# Substitutions in an antibody Fv against a VLRF1 domain protein

The target is an Actinobacteria/chloroflexi VLRF1 release factor domain-containing protein from Micrococcales, possibly a single domain of it: MTRCLEIAPERIGRWLDGFAERHDGARLTEEGAVVRAEGGDGAVAVGTSFPHDPLGVVLLRRGGYAVGLARDGRLTAHKCGTRYVQSRTAAGGWSQQRFARRRGNQADELVRAVSDHVLRLLPAGAGLRGMVVGGDRALVRDVLADPRLGHLVDLPRRELYDVPDPRLAVLQEAVRRGRAVWVDLDEPDTSG

The starting antibody Fv is: VH: QVQLVQSGAEVKKPGASVKVSCETSGYTFLDYTISWVRQAPGHGLEWMGWIKPYNGNTNYAQKLQGRVTMTTDTSTSTAYMELRSLRSDDTAVYYCARDISLLNVMAYWGQGTLVTVSS VL: DIQMTQSPSSVSASVGDRVTITCRASQGIDKKIAWFQHKPGKAPKLLIYALRILLSGVPSRFSGSGSGTDFTLTISSLQPEDFATYYCQQNYSTRYTFGQGTRLEIK

Predicted structure:
């Protein structure tokens, strides 16, 4: 059956040995940027690495954000925050259309604030080689659409879909997950 | 296909330096570790060190600390190994080798570069 | 640094023979051992990774085994193209080391 695994880069050799033990040996083939292991029983593991360093990380949900720069798997700079707090919000009994426009303006302000943090922490001069993004896809897309962030657009990218509300621990976990070897494992039915 | 093409043979005097190049093609240069290995006449293989092009990190064999520098040029997809203060026992064939994606094992090798150190 | 000690230094054998080559590490290296074949005038060739994983294109007559500090390369039925020098190499440490080599010669 098919599974997706995240294996630490330093543990992939031990994992492959276990694969060989479970699946009657293994033969390794490099296919472009991925590594394919084929077991004697027909099991297949396809490992994809993400070795890009320095690594930029942007996690954004409506309830919070985290932005970080990682080198050698360690955060060297970060900013985490909660929902954007407006210091001077227009008050009162605006129409429903004005209220909907105000909520749209608050999302735009959040996007701009996070884009400012991204520019500050992940500038072109930092020499970034890859990105990990996660959270609300639309908000992250809007942040990365900022013209000042053009240096990030074509970088190799990993996406993390089920990220909890971002905070430092979540950001550190995203670095770990983003650097892992992602293994697609297809095993003969073991029912076990 | 993955190719590693090394610079040509060199003859050096003791005390000089040598810089061997390893031009790579057929893959994304920044994604793989490059190691350097040498073999002196009549001797076995000796690992010299590695460099990770994506962050510039290096690690050198203990006996070569202070005499070796490994660098890369990403614009030309080329790795370099410089050995300084050459001695006659540095006479060897020098190889570069690329790993298999984060597996830390040298799967693809250059053709070798003979460096002869003699008076 | 981790010392890798191979034995024997050389083996004389005939085509069709079963050959074993051993390698001992100075400390436990988990299963982080590789085996290389080296012929004069050519670059070394990786045969086996992570104890027993064969590289694509390596004949199935080659196998690796062992645990702890003691490891073995086996050629189950020697072929004419197998006469070469064989090296073990550890990558448990960030500073790799090779064994001294075992020369496999025609009897």
């Amino acid at each position: 059956m098919t599974r997706c695994l995240e294996i630490a880069p330093e543990r992939i050799g031990r994992w492959l040995d276990g694969f060989a033990e479970r699946h009657d040996g293994a033969r390794l083939t490099e296919e472009g940027a991925v590594v394919r292991a084929e077991g004697g029983d027909g099991a297949v593991a396809v490992g994809t690495s993400f070795p890009h360093d320095p690594l930029g990380v942007v996690l954004l949900r409506r309830g919070g954000y985290a932005v970080g720069l990682a080198r050698d798997g360690r955060l060297t700079a970060h900013k985490c925050g909660t929902r954007y707090v407006q210091s001077r919000t227009a008050a009162g009994g605006w129409s429903q259309q004005r209220f909907a426009r105000r909520r749209g303006n608050q999302a735009d302000e959040l996007v701009r604030a996070v884009s400012d943090h991204v520019l500050r922490l992940l500038p072109a001069g930092a020499g970034l080689r890859g990105m990990v993004v996660g959270g609300d896809r639309a908000l992250v897309r809007d942040v990365l659409a900022d013209p000042r962030l053009g240096h990030l657009v074509d970088l190799p990218r990993r996406e993390l879909y089920d990220v909890p509300d971002p905070r430092l621990a979540v950001l550190q976990e995203a670095v770990r997950r983003g650097r892992a070897v992602w293994v697609d494992l297809d095993e003969p039915d073991t029912s076990g | 296909q993955v190719q590693l093409v090394q610079s040509g043979a060199e003859v050096k005097k003791p005390g000089a330096s040598v810089k061997v190049s390893c031009e790579t093609s057929g893959y994304t240069f920044l994604d793989y570790t490059i190691s350097w290995v040498r073999q002196a006449p009549g001797h076995g293989l000796e690992w010299m060190g590695w460099i990770k092009p994506y962050n510039g990190n290096t690690n050198y064999a203990q006996k070569l600390q202070g005499r070796v520098t490994m660098t890369t040029d990403t614009s030309t997809s080329t790795a370099y190994m410089e050995l300084r203060s050459l001695r006659s026992d540095d006479t060897a064939v020098y190889y570069c080798a690329r790993d298999i994606s984060l597996l830390n094992v040298m799967a693809y090798w250059g053709q070798g570069t003979l460096v002869t150190v003699s008076s | 640094d981790i010392q890798m000690t191979q034995s024997p230094s050389s083996v004389s054998a005939s085509v069709g023979d079963r050959v074993t080559i051993t390698c001992r590490a100075s400390q436990g290296i988990d299963k982080k051992i590789a085996w290389f074949q080296h012929k004069p005038g050519k670059a070394p060739k990786l045969l086996i990774y992570a104890l027993r994983i064969l590289l694509s294109g390596v004949p199935s007559r080659f196998s690796g085994s062992g645990s702890g500090t003691d490891f073995t390369l086996t050629i189950s039925s020697l072929q004419p193209e197998d006469f070469a020098t064989y090296y073990c190499q550890q990558n448990y440490s960030t500073r790799y080391t090779f064994g001294q080599g075992t020369r496999l010669e025609i009897k």

The site combines a helical face (including I12, G13, R14, L16, D17 and E21), a strand running from A26 to E30, and loop residues such as G32, S49 and P51. CDR-L1 and CDR-L2 meet the helix, CDR-L2 also pairs with the strand, and CDR-H3 reaches E30 and the area around I12.

H: and L: mark the binder's heavy and light chains, each numbered sequentially, and unprefixed residues belong to the target. Each design modifies the running best, initially the starting Fv. All structures and binding effects are computed and would need experimental confirmation.

## H:Y32L/L:I53L/L:L55M

Of the running best and this variant, the better predicted binder is the running best, by far. Originally, H:Y32 in CDR-H1 hydrogen bonds to the G32 backbone. In CDR-L2, L:I53 rests against L16 and L28, and the L:L55 backbone bonds to R27. Leucine cannot replace tyrosine's hydroxyl, and the other substitutions reshape a loop lying against the target. The variant cannot be placed reliably, however, so its contacts are unknown and no single substitution can be blamed.

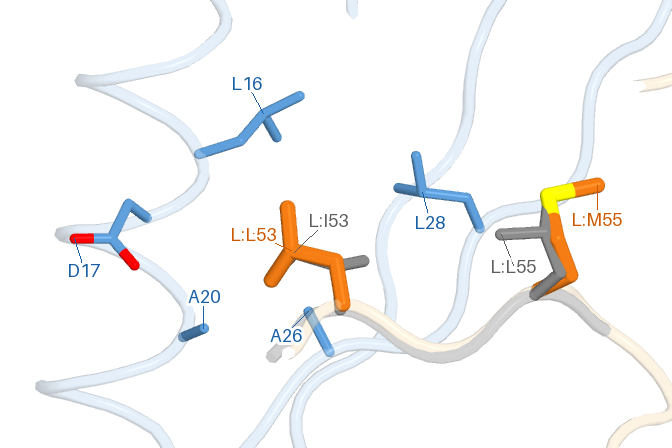
L:I53L and L:L55M near L16, A26 and L28, with old side chains gray, new ones orange and target residues blue. These views use one predicted model apiece and draw its polar contacts as dashes; a bond that most other predictions lack is treated as absent in the text.

## H:L30Q/L:A50T/L:L55Y

Computed against the running best, this variant is strongly negative for binding. H:L30 in CDR-H1 originally leans on R129, while L:A50 in CDR-L2 sits against G13. Glycine allows a close approach to the helix, which threonine might obstruct, and tyrosine adds bulk at L:55. These remain guesses, since the modelled complex is again too uncertain to read.

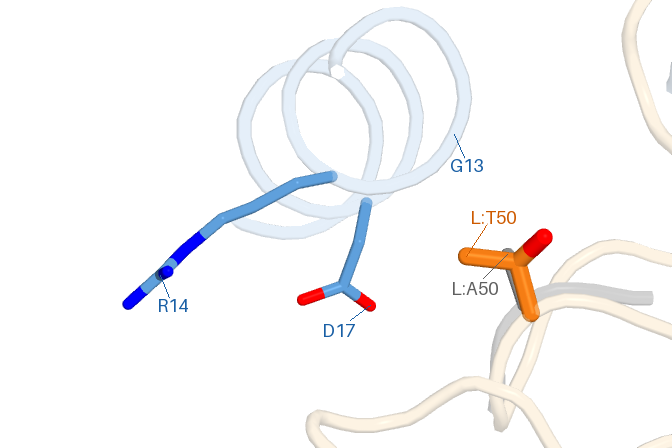
L:A50T beside G13, R14 and D17.

## L:L54V

The prediction for L:L54V is a probable improvement, and it becomes the running best. Like leucine, valine pairs its backbone with A26 and L28 and touches R27. Its β-branched side chain favors an extended backbone, which may steady this pairing. Farther away, H:L102 shifts from P9 and P51 toward I12, V35 and V181, while H:L103 leaves I12, so the benefit need not be purely local.

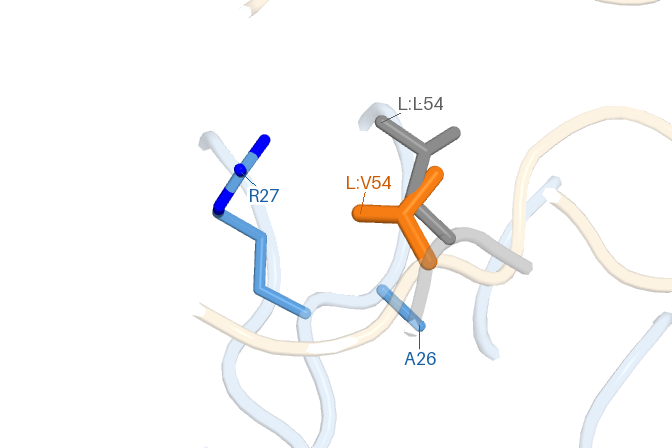
L:L54V beside A26 and R27.

## H:D99N

Between the running best and H:D99N, the variant is expected to bind better, and it is carried forward. Neither side chain at this CDR-H3 position keeps a lasting contact with the target, so contacts do not explain the gain. Removing a negative charge might help the loop's conformation or its approach to acidic E30.

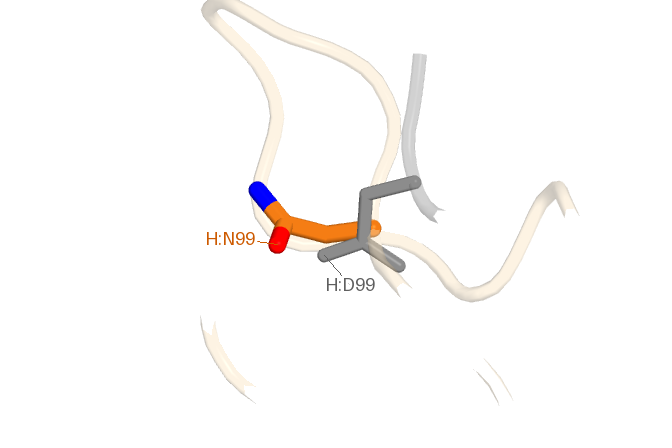
H:D99N, with no target residue near enough to be drawn.

## H:R98K

Set against the running best, H:R98K computes as strongly negative for binding. H:R98, at the base of CDR-H3, forms a salt bridge with E30, and with lysine no dependable bound arrangement emerges. Positive charge alone is evidently insufficient. Arginine's longer reach and flat, multiply hydrogen-bonding guanidinium group probably matter, either for holding E30 or for supporting the loop.

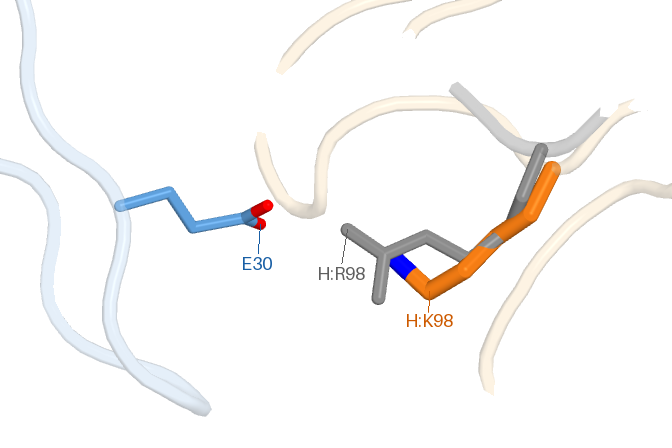
H:R98K beside E30.

## H:Y108F

On this target, H:Y108F is predicted to be a probable wash, so tyrosine stays. At the end of CDR-H3, H:Y108 lies against E30 and hydrogen bonds to it. Phenylalanine keeps the ring contact without the bond, and a bond from H:D31 to target H52 also disappears. The hydroxyl seems dispensable, perhaps because E30 has other polar partners.

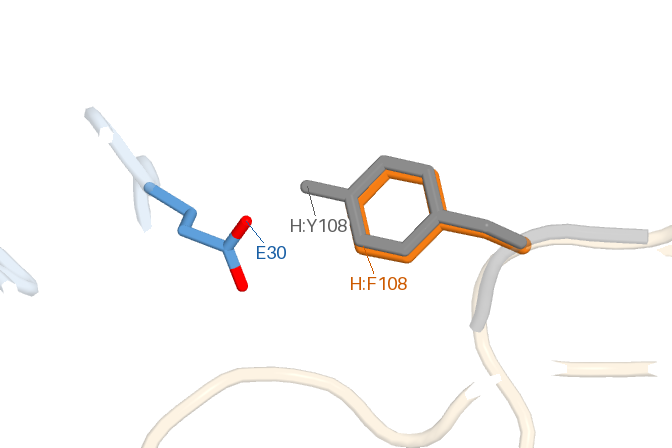
H:Y108F beside E30.

## H:S101W

Neither H:S101W nor the running best is the clearly better predicted binder, and serine is retained. H:S101 in CDR-H3 bonds to S49 and, through its backbone, to E30. Tryptophan preserves these bonds, adds one to the A33 backbone, and fills the space among I12, L16, V35, G47 and V181. Meanwhile H:L102 gives up V35 and V181 and returns to P9. The indole may largely take over a surface its neighbor already covered.

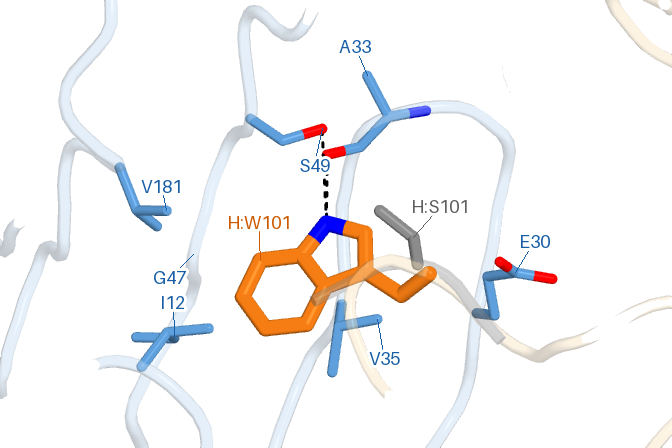
H:S101W among I12, E30, A33, V35, G47, S49 and V181.

## H:L102N/L:K31R/L:L51V

The computed outcome against the running best is positive for binding, and all three substitutions are carried forward. In CDR-H3, H:N102 gives up leucine's contacts with V35 and V181, stays against I12, reaches P9 and hydrogen bonds to S49. Its neighbor H:L103 regains I12.

In CDR-L1, L:R31 keeps lysine's salt bridges to D17 and E21 and also lies closely against them, a good match for this acidic helix face. L:51 in CDR-L2 stays off the target with either side chain, although nearby L:Y49 now meets G13 and L:A50 meets D17. The credit belongs to the combination, as no design separates its parts.

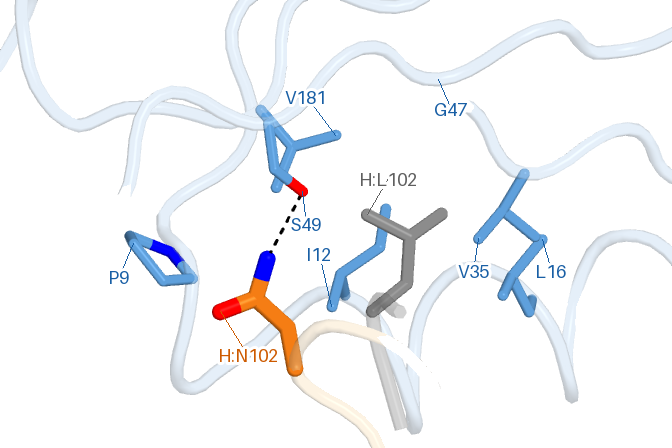
H:L102N with P9, I12, L16, V35, S49 and V181 nearby.

## H:Y32V/L:Y49T/L:S56T

This combination is modelled as a probable impairment and is dropped. H:V32 loses tyrosine's bond to G32, and framework residue L:T49 no longer reaches G13. In CDR-L2, L:T56 keeps its backbone pairing with L28 and adds hydrogen bonds to L28 and T29. Along the helix, L:R52 loses its salt bridge to E21, and L:R31 and L:A50 pack less closely at D17. The new bonds plausibly fail to offset the missing aromatic rings and looser helix contact.

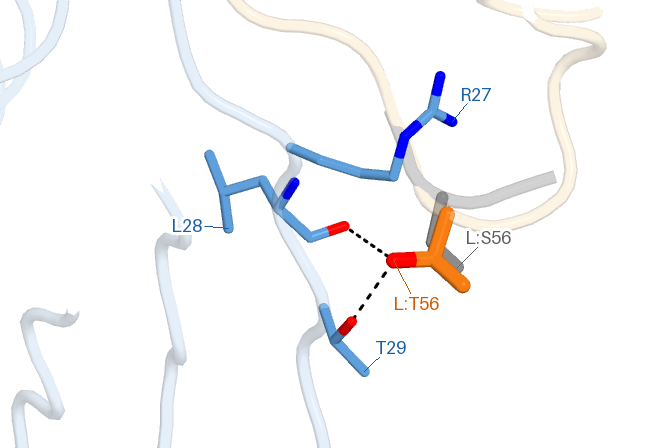
L:S56T beside R27, L28 and T29.

## L:S56V

Of L:S56V and the running best, neither is predicted to bind better, so serine remains. Valine extends the side-chain contact from T29 to R27 and L28, while the backbone pairing with L28 persists. Serine, threonine and valine all preserve that pairing, suggesting that this position works mainly through its backbone.

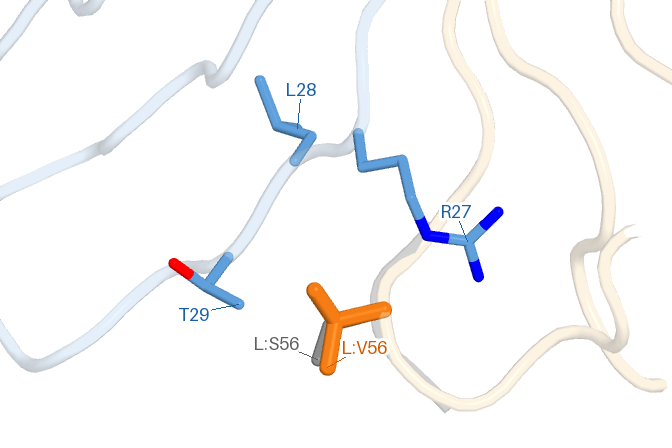
L:S56V beside R27, L28 and T29.

## H:L30S/H:N55L/L:Y49R

Compared with the running best, this variant computes as negative for binding and is set aside. H:S30 replaces packing against R129 with a hydrogen bond, and H:L55 in CDR-H2 rests against D72, which asparagine only grazes. L:R49 trades G13 for a salt bridge to D17, but L:R31 loses its own hold on D17 and H:L103 leaves I12. The arginines may compete for the same carboxylate, though the other substitutions could also contribute to the loss.

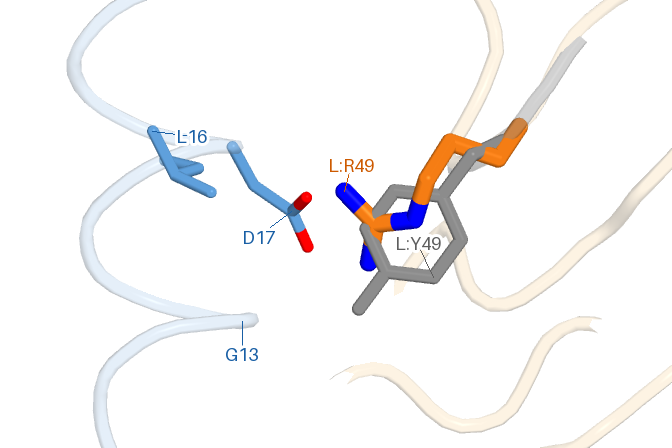
L:Y49R near G13, L16 and D17.

## H:S101G

For predicted binding, H:S101G is probably a wash, and it is not adopted. Glycine loses the bond to S49 but keeps the backbone bond to E30, while L:I53 slips off A20. Since both glycine and tryptophan are tolerated, the backbone interaction seems more important here than side-chain size.

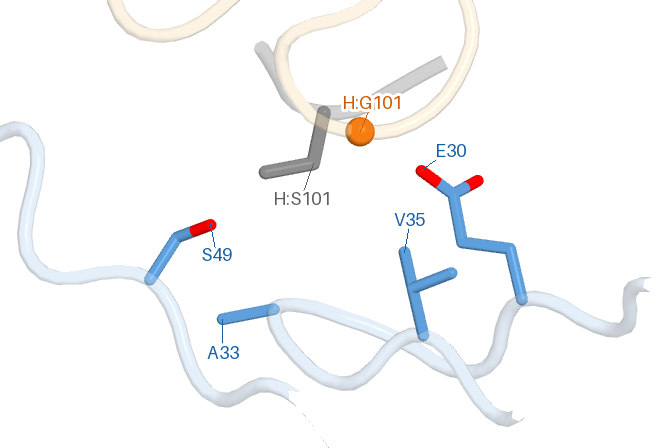
H:S101G near E30, A33, V35 and S49.

## H:L30M

Between H:L30M and the running best, the calculation prefers neither, so leucine stays. Methionine lies against R129 just as leucine does. Both offer a similarly sized nonpolar surface, which appears to serve equally well at this edge of the site.

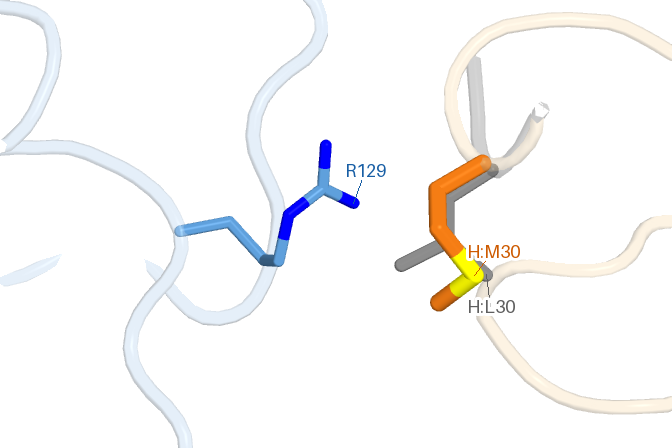
H:L30M beside R129.

## L:L55I

The computed outcome of L:L55I versus the running best is flat for binding, and leucine is kept. Both isomers merely brush R27 and L28, so moving the branch point changes little. Neighboring L:S56 gains a hydrogen bond to T29 without evident benefit.

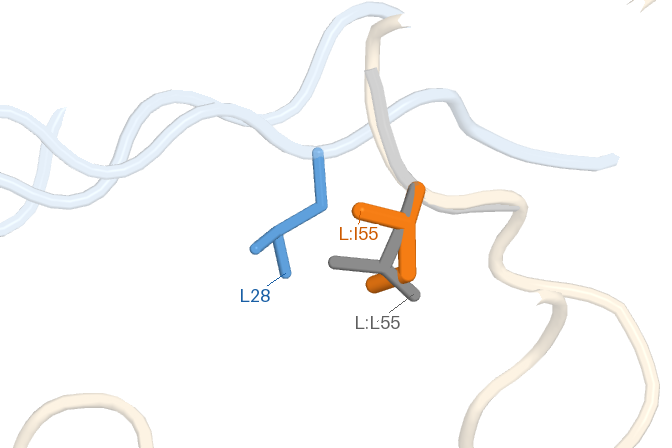
L:L55I beside L28.

## H:D31F

H:D31F is expected to be a probable wash on this target and is not kept. In CDR-H1, aspartate touches P51, whereas phenylalanine covers both P51 and target H52. An aromatic ring suits these cyclic side chains, but H:L30 loses R129 and L:Y49 loses G13, so gains and losses may cancel.

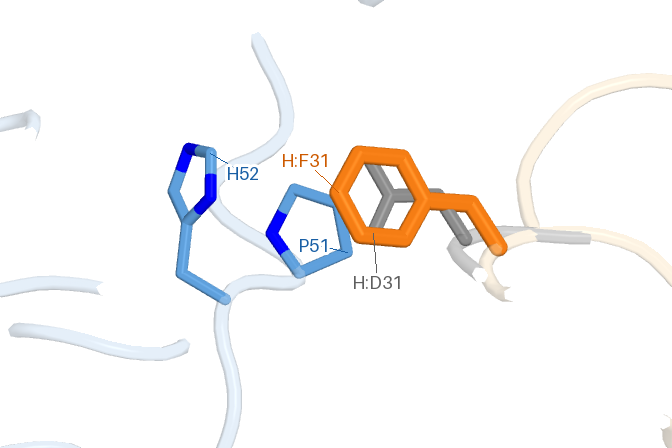
H:D31F beside target residues P51 and H52.

## H:S101T/L:D30W/L:A50N

Of this variant and the running best, the running best is the better predicted binder. H:T101 keeps the backbone bond to E30 and exchanges the S49 bond for others to E30 and the G32 backbone. L:W30 in CDR-L1 lies against R14 and D17 but forfeits aspartate's salt bridge to R14. L:N50 adds a hydrogen bond to D17, while contacts from H:L103 to I12, L:Y49 to G13 and L:I53 to A20 vanish. The lost charge pair and a poorer fit along the helix are plausible causes, though neither is isolated.

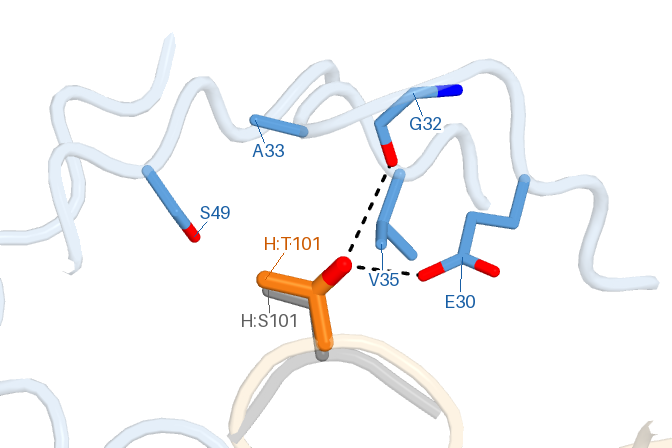
H:S101T near E30, G32, A33, V35 and S49.

## The overall best design

The best design carries H:D99N/H:L102N/L:K31R/L:L51V/L:L54V. It is predicted to bind far better than the starting Fv, with a confidently modelled interface.

Its sequence is: VH: QVQLVQSGAEVKKPGASVKVSCETSGYTFLDYTISWVRQAPGHGLEWMGWIKPYNGNTNYAQKLQGRVTMTTDTSTSTAYMELRSLRSDDTAVYYCARNISNLNVMAYWGQGTLVTVSS VL: DIQMTQSPSSVSASVGDRVTITCRASQGIDRKIAWFQHKPGKAPKLLIYAVRIVLSGVPSRFSGSGSGTDFTLTISSLQPEDFATYYCQQNYSTRYTFGQGTRLEIK

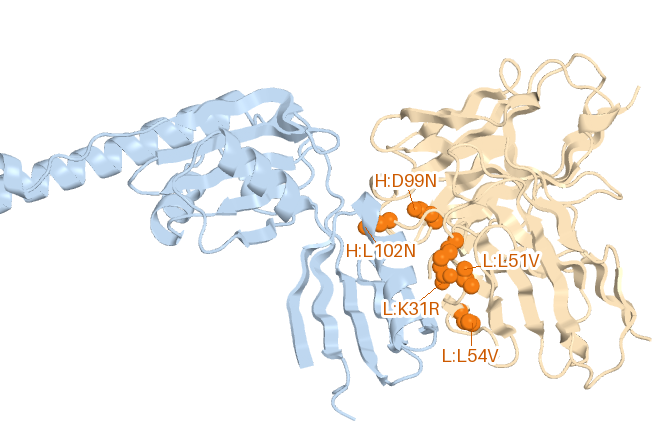
The whole final complex, with the target pale blue, the binder pale orange and side chains that differ from the start shown as orange spheres.

## What this target wants from a binder

Along the strand, the predictions favor backbone pairing from CDR-L2 to A26 and L28, with valine preferred over leucine at L:54. At E30 they favor arginine at H:98, where even lysine is a damaging replacement. The neighboring H:99 does better as neutral asparagine than as aspartate.

On the helix, the favored design offers complementary charges: L:D30 for R14, L:R31 for D17 and E21, and L:R52 for E21 and nearby D24. Nonpolar H:I100, H:L103 and L:I53 cover I12, L16 and L28, while H:N102 bonds to S49. Retaining H:Y32, L:Y49, L:D30 and small L:A50 is the cautious choice, although the evidence against replacing them comes only from combined substitutions.

Single substitutions at H:30, H:31, H:101, H:108, L:55 and L:56 leave predicted binding about the same. The predictions give little reason to add bulk or hydrogen bonds for their own sake, especially where a new contact displaces an existing one.